Designing a minibinder against a GyrI-like domain

The chemical problem at this site is how to cover hydrophobic side chains while accommodating the charged groups among them, which are costly to take out of water without a partner. The target is a GyrI-like small molecule binding domain-containing protein from Glaciihabitans arcticus, and the binder is a helical design of 73 residues. All structures and outcomes here are computed predictions, not lab measurements.

Target sequence: MSMADLTLPVVAHRESEHYVGIAAKVAIADFGTETPKHFDELAAWAKDHGVQPGLEFIKYDVIDMAGVLSMVFCVVTESAVEGDDRVVAGVLPAGDYGTTTLTGTVDEVFDATAVLVGWAKERGVEWDAADTAEGHAFVSRIERYHTGPGENPEVVEIAIKTR

Starting binder: MTDKERREEIKRRILRIMEEAERLAKEGTDEADNRILDLFIEWMALKKQLPPPEDRDFVREMRQRSFLPISRI

Predicted structure:
């Protein structure tokens, strides 16, 4: 069986990171159109506000079984940055994360996530997450893009905070 | 069995996997979650038997359909 290059899943400590982002509720069918739109909007905002953007990532806040996800389209910032009506500012919490990095295509992210989740369940690793009325809520679940969109191969870092 | 018939049987198996994973995702139990992961291992193996260019649109559709059951876990 060939996965594209996938690092061995690990639980690793991560330091906190500042970010700014655009929060949105996105249906799964709309991922293709909404993702570049929000990242482009955030890039324009960062330029207009003199903010030096780091790497792009998606933060998955709530996964609703009806297929609508509460997501934040983010860039890392070196320090705290003030948001506004459109752009939120936040901190990815420090702590232990289950993590794996995919070198391949964005189409393979779900397969890579399945490997990470299966590995974690076999080891008794628990996500920092809860079932809520709005869906399955994660404290910190991210997909970070280390290459530009559409580059081949893509390098996508998947990290989910543990309890 | 012809190659076309073999491909159609594989696609039927993949559809059943997705339907069952969607049903299990609604249960929210540890046992259901473990079964979803087992089904996704089977899905990953089956899609390798449908290499492009044939059935490319079907495989892409099924990959998108697989997102929610696995991402909830």
């Amino acid at each position: 069986m060939s996965m594209a290059d996938l690092t061995l899943p690990v639980v690793a400590h991560r330091e906190s990171e500042h970010y700014v982002g655009i929060a949105a509720k996105v249906a799964i069918a709309d991922f293709g159109t909404e993702t570049p739109k929000h990242f482009d909007e955030l890039a324009a905002w960062a330029k207009d506000h003199g903010v030096q953007p780091g790497l792009e990532f998606i933060k998955y806040d709530v996964i609703d079984m009806a297929g609508v996800l509460s997501m934040v389209f983010c860039v890392v910032t070196e320090s705290a940055v003030e948001g506004d009506d459109r752009v939120v500012a936040g901190v990815l919490p420090a702590g232990d994360y289950g993590t794996t990095t995919l070198t391949g295509t964005v189409d393979e992210v779900f397969d890579a996530t399945a490997v990470l989740v299966g590995w974690a369940k076999e080891r008794g690793v628990e996500w920092d997450a809860a079932d809520t009325a709005e869906g399955h809520a994660f404290v910190s679940r991210i997909e970070r893009y280390h290459t530009g969109p559409g580059e081949n191969p893509e390098v996508v870092e998947i990290a989910i905070k543990t309890r | 069995m012809t190659d076309k018939e073999r491909r159609e049987e594989i696609k039927r198996r993949i559809l059943r996997i997705m339907e069952e994973a969607e049903r299990l995702a609604k249960e929210g139990t540890d046992e259901a979650d473990n079964r979803i992961l087992d089904l996704f291992i089977e899905w990953m193996a089956l899609k390798k038997q449908l290499p492009p260019p044939e059935d490319r649109d079907f495989v892409r559709e099924m990959r998108q359909r697989s997102f929610l059951p696995i991402s909830r876990i």

Initially, binder helix 3 lays Q64, F67, L68 and I70 across a surface that includes target I28, Y60, F110 and A114. Helix 2 forms salt bridges with target D111 and K121, and the tail reaches target D131. Each step is compared with the reference, meaning the best design so far. Mutations are always in the binder.

1. W43K with Q64M is predicted to weaken binding greatly. In the reference, W43 on binder helix 2 grazes target D111, and Q64 on helix 3 rests against target I28. The variant cannot be placed reliably, so it has no new contacts to interpret, and this step alone cannot divide the blame.

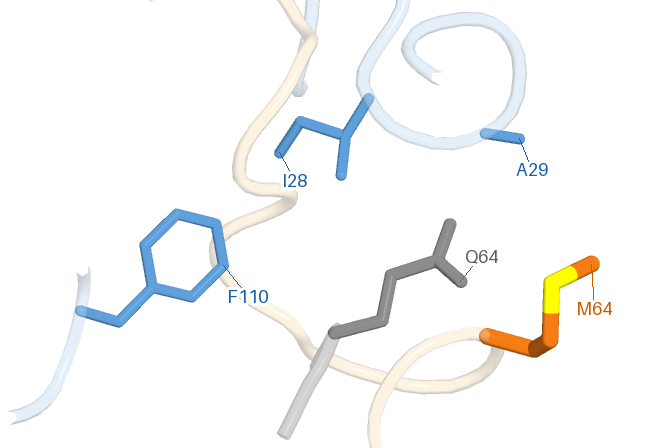
Q64M overlaid on the earlier pose near target I28, A29 and F110, with the old side chain gray, the new one orange and target residues blue. These views use one predicted model apiece and draw its polar contacts as dashes; some don't hold up in repeat predictions, and the text doesn't count them.

2. The Q64M variant is thought to leave the binder far less able to bind. Methionine looks a reasonable partner for target I28, yet the model again finds no dependable binding mode. This mutation is enough to damage the starting design, for reasons the contacts do not reveal.

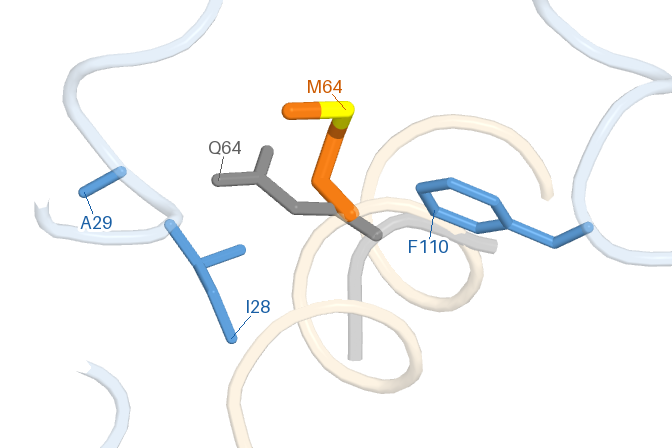
Q64M superimposed on the earlier pose, beside target I28, A29 and F110.

3. The N34D, Q64M variant is modelled as binding far more weakly. Binder N34 on helix 2 only brushes target K121. An aspartate could in principle pair with that lysine, but the complex remains uncertain, with no sign that it offsets Q64M. The starting design remains the reference.

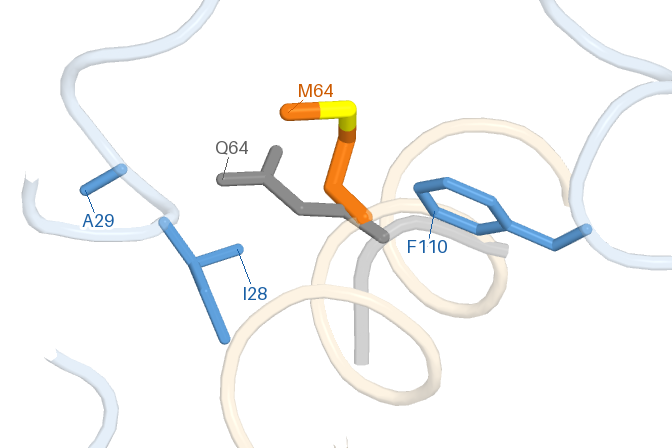
Q64M from this variant, laid onto the earlier pose by target I28, A29 and F110.

4. The binder is changed by I17V, and predicted binding improves. Neither side chain at this helix 1 position keeps contact with the target, though binder W43 gains a hydrogen bond to target D111. The smaller valine may act indirectly, by adjusting how the helices sit together. I17V is carried forward.

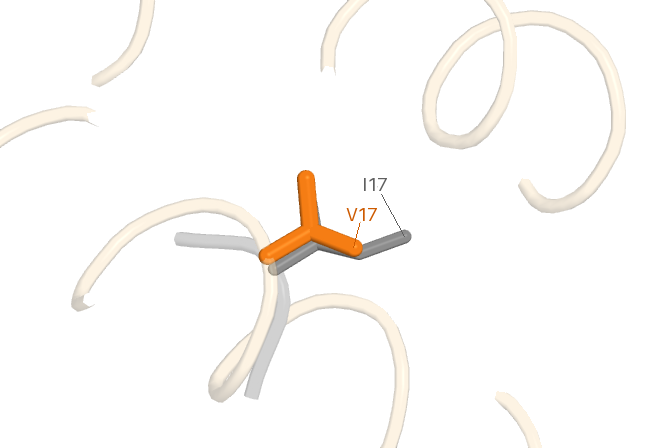
I17V, with no target residue near enough to be drawn.

5. Q64M with P69A strengthens predicted binding greatly. Binder M64 keeps the glutamine's contacts with target I28 and F110 and adds A29, while A69, like the proline, only skims target M65. Binder F40 gains target V115, F67 trades target L69 for T113, and L68 loses target M65. Proline disrupts helical hydrogen bonding, so its removal may let helix 3 seat the methionine. However, P69A is not tested alone, and I17V is also new since the earlier Q64M attempts. Both mutations join the reference.

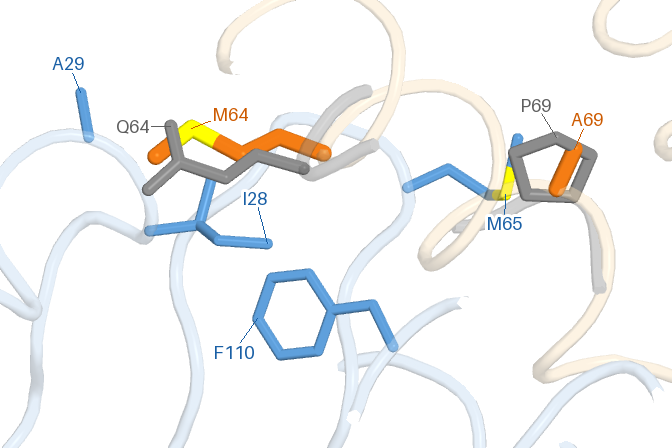
Q64M and P69A with target I28, A29, M65 and F110.

6. The D30K, F67Y variant is expected to be far less able to bind. Binder F67 nestles among target I28, Y60, I63, F110, T113 and R141. Tyrosine hydrogen bonds to target R141 and E143 but gives up Y60 and I63, possibly a poor exchange for that packing. On helix 2, D30K replaces a salt bridge to target K121 with a glancing approach between like charges. Either mutation could contribute.

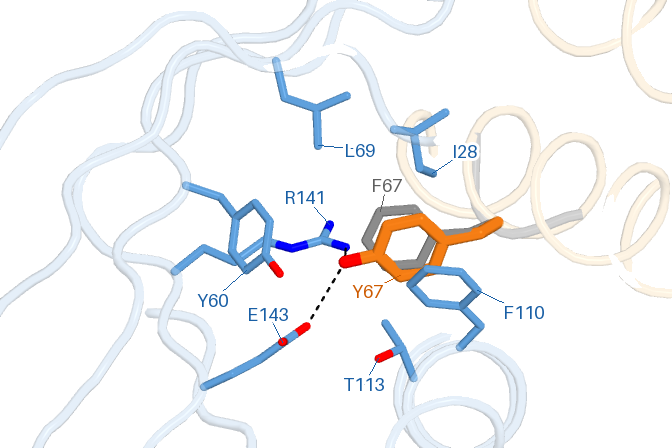
F67Y among target I28, Y60, F110, T113, R141 and E143.

7. All told, the F67K, I70M variant binds far more weakly in the prediction. Binder I70 normally lies against target T113, A114 and V117, next to the F67 pocket. No trustworthy arrangement emerges for the variant. Burying lysine in a largely hydrophobic pocket is a plausible cause, though I70M may share the blame.

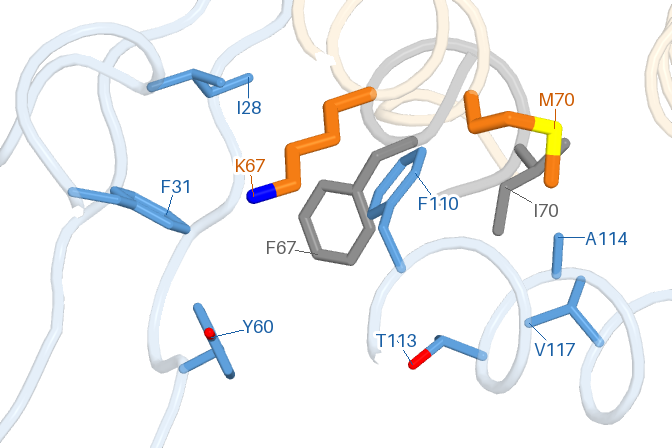
F67K and I70M with target I28, Y60, F110, T113, A114 and V117.

8. The binder is changed by R63N, with about no net effect on predicted binding. On binder helix 3, R63 forms a salt bridge with target D111, hydrogen bonds to the D107 backbone and leans on F110. The shorter asparagine hardly reaches them, and binder F40 loses packing too. These contacts appear more dispensable than they look, but the reference keeps R63.

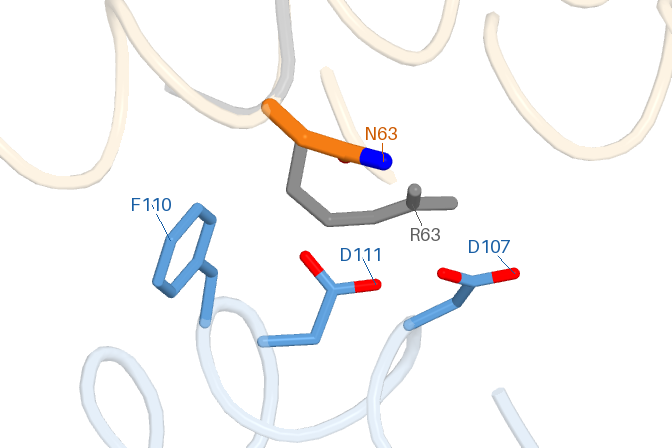
R63N beside target D107, F110 and D111.

9. D30E with M44V leaves modelled binding roughly as is. Binder E30 keeps the negative charge but not the salt bridge to target K121, and V44 lacks the methionine's contact with target D111. Both helix 2 interactions seem expendable here, unless the mutations compensate for each other. Neither is kept.

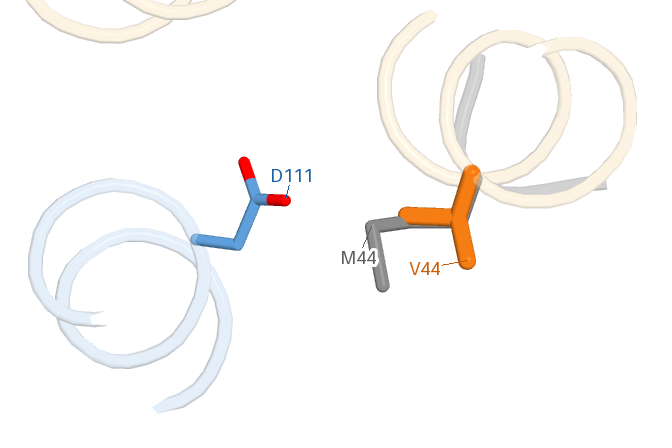
M44V next to target D111.

10. The S71M, R72M variant is predicted to leave the binder less able to bind. In the binder's tail, S71 hydrogen bonds to target R141 and R72 pairs with target D131. The methionines lose both links while adding packing, M71 against target Y60 and L69, and M72 against target I63. Extra nonpolar contact apparently fails to repay the loss, though the two positions are not separated.

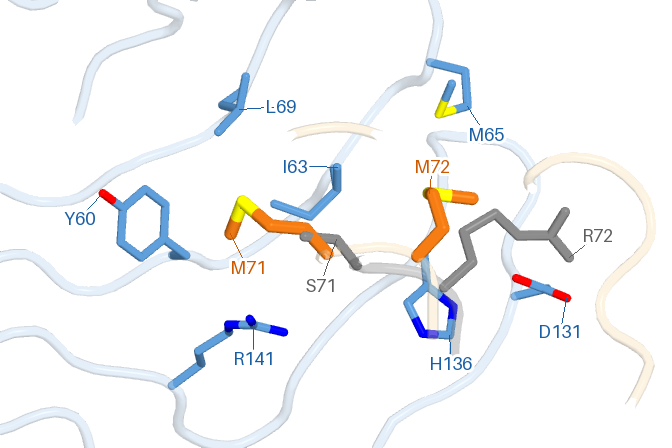
S71M and R72M with target Y60, I63, M65, L69, D131, H136 and R141.

11. The D30H, F67H variant is computed to bind far more weakly. It has no reliable placement on the target. Histidine is smaller and more polar than binder F67 and probably suits the pocket poorly, while D30H also removes an acidic partner for target K121.

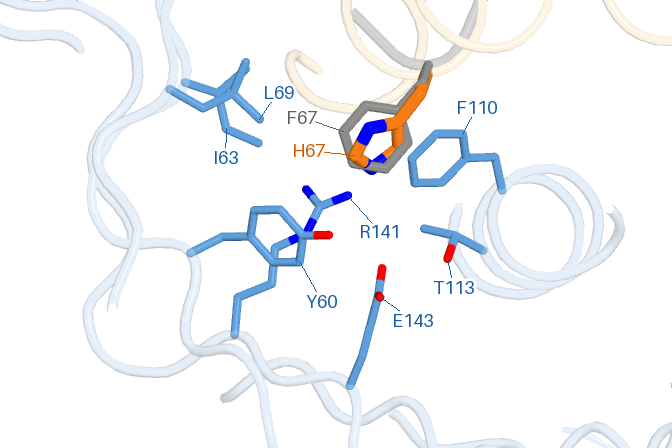
F67H among target Y60, I63, L69, F110, T113, R141 and E143.

12. The binder is changed by L68M, and predicted binding is impaired. Binder L68 on helix 3 sits against target I28 and G67, and methionine extends that to target I63, M65 and L69. The wider contact does not explain the decline. Perhaps branched leucine fits better, or costs less to hold still.

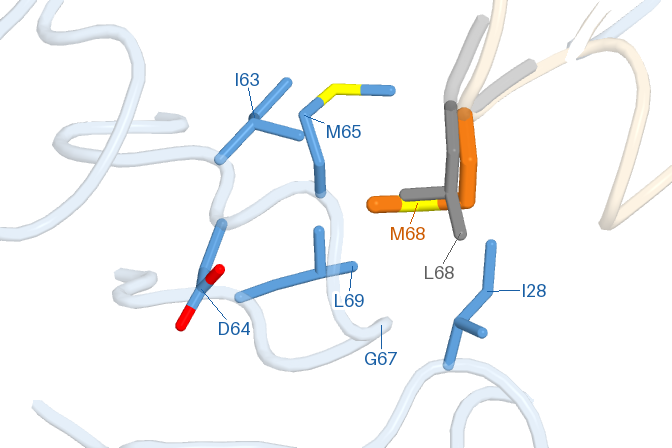
L68M with target I28, I63, D64, M65, G67 and L69.

13. F40L with F67Y sharply weakens predicted binding. On binder helix 2, F40 covers target D111, A114 and V115, whereas leucine just grazes A114. Binder Y67 again swaps packing against target Y60 and I63 for hydrogen bonds to R141 and E143, and binder R63 loses its salt bridge to target D111. The repeat casts suspicion on tyrosine without isolating it.

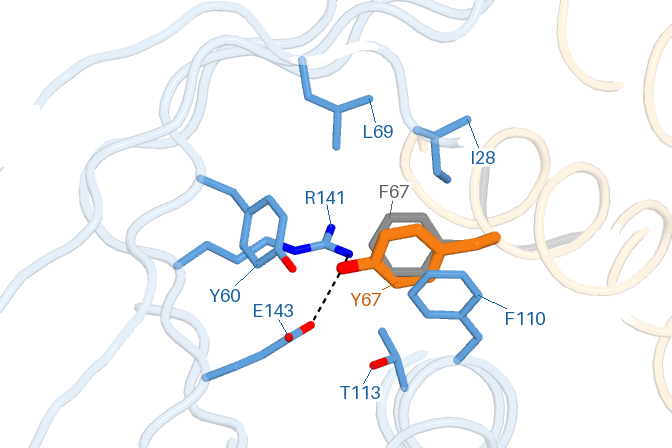
F67Y with target I28, Y60, L69, F110, R141 and E143.

14. The D30Y variant is expected to be less able to bind. Tyrosine lies against target K121 where aspartate made a salt bridge. Since step 9 loses that bridge without clear harm, the ring's bulk or the missing negative charge may matter more than the bridge itself.

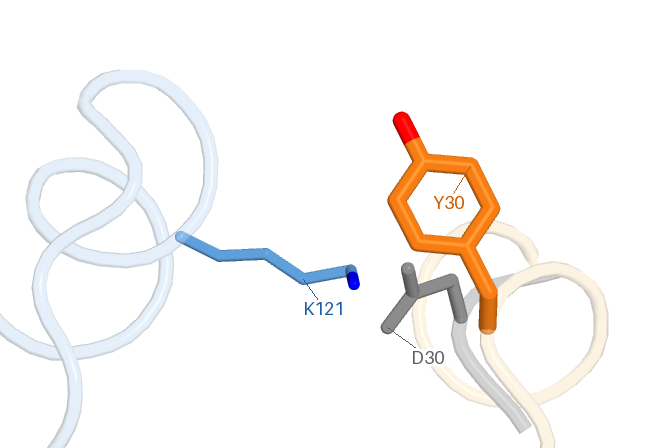
D30Y beside target K121.

15. Overall, the M44Y, L68E variant is predicted to bind far more weakly. Binder Y44 still meets target D111, but E68 keeps only target I28 and loses G67. Binder F40 also sheds packing, and W43 its hydrogen bond. A carboxylate on this nonpolar patch is a likely liability, although the larger tyrosine could also disturb helix 2.

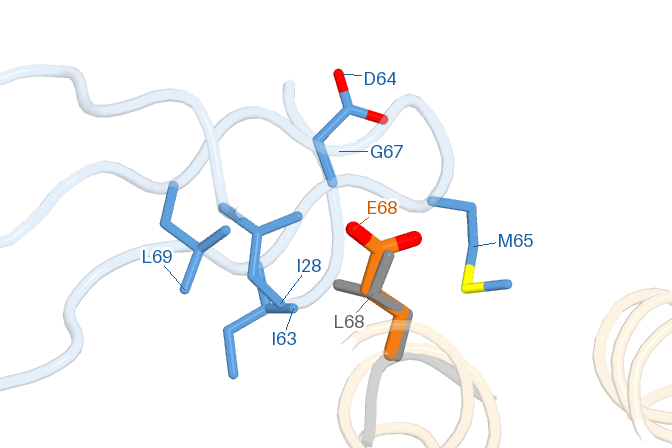
L68E with target I28, I63, D64, M65, G67 and L69.

16. The binder is changed by R13E and K47E, and predicted binding is enhanced. Position 13 on helix 1 has no lasting target contact either way. On helix 2, K47E turns a salt bridge with target D111 into a close approach of like charges, which would ordinarily hurt. Binder M44 gains target V115 and L68 regains target M65, while binder D33 and F40 lose packing. The contacts do not clearly explain the gain, and neither mutation can be credited alone. Both enter the reference.

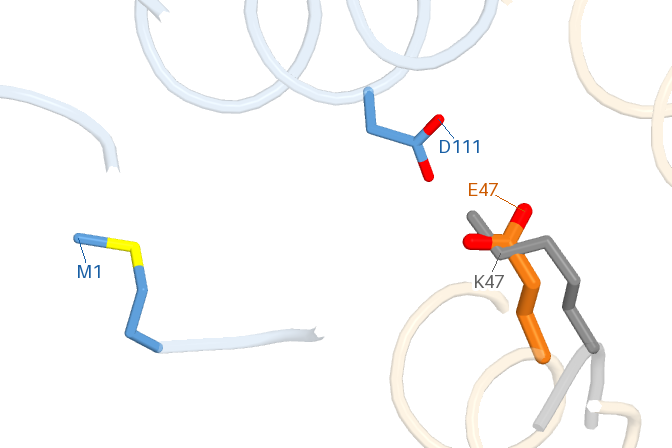
K47E near target M1 and D111.

17. M64F with R72Y weakens modelled binding greatly. Binder F64 touches the same target residues as methionine, I28, A29 and F110. Binder Y72 hydrogen bonds to the backbone of target I63 and M65 but forfeits the salt bridge to target D131. That loss echoes step 10, though a rigid ring at position 64 may also fit less well. Neither mutation is kept.

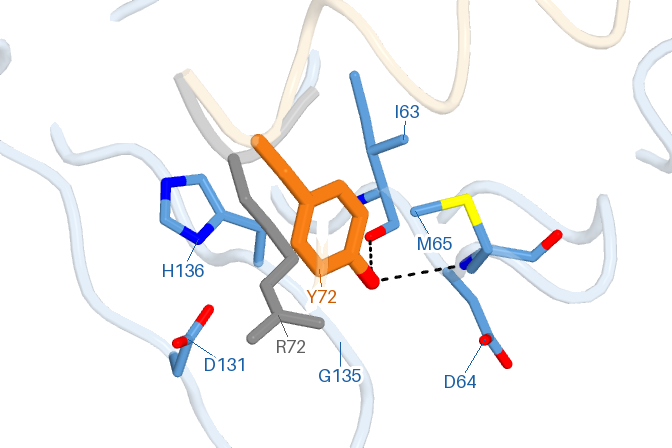
R72Y with target I63, D64, M65, D131, G135 and H136.

The best design comes from step 16 and carries R13E, I17V, K47E, Q64M and P69A. It is predicted to bind far better than the start, with a confidently modelled interface.

Final binder: MTDKERREEIKREILRVMEEAERLAKEGTDEADNRILDLFIEWMALEKQLPPPEDRDFVREMRMRSFLAISRI

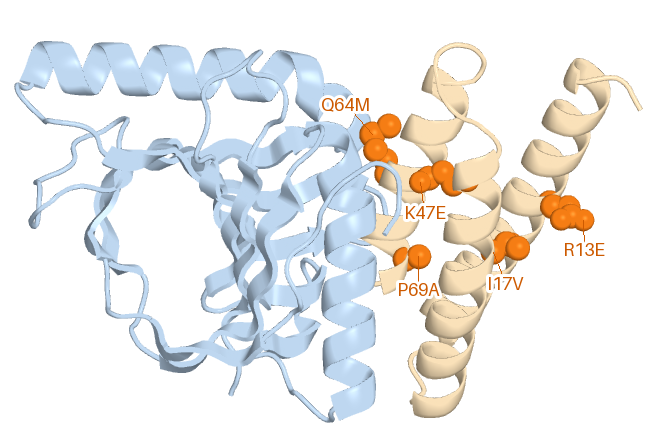
The final complex, with the target pale blue, the binder pale orange and side chains that differ from the start as orange spheres.

For this target, the predictions favor a hydrophobic face on binder helix 3: phenylalanine at 67 against target Y60, I63 and F110, leucine at 68 by target I28, and isoleucine at 70 along target A114 and V117. Methionine at 64 is favored only in the company of A69 and V17. At the edges, the predictions favor keeping binder S71 and R72, the latter paired with target D131, and an acidic residue at 30 near target K121. The salt bridges from binder positions 47 and 63 to target D111 appear optional.

The variants to avoid, by these predictions, put polar or charged groups at binder position 67, replace L68 or R72, or place tyrosine at 30, though much of that evidence comes from paired mutations. Additional contacts alone are a poor guide to predicted binding at this site.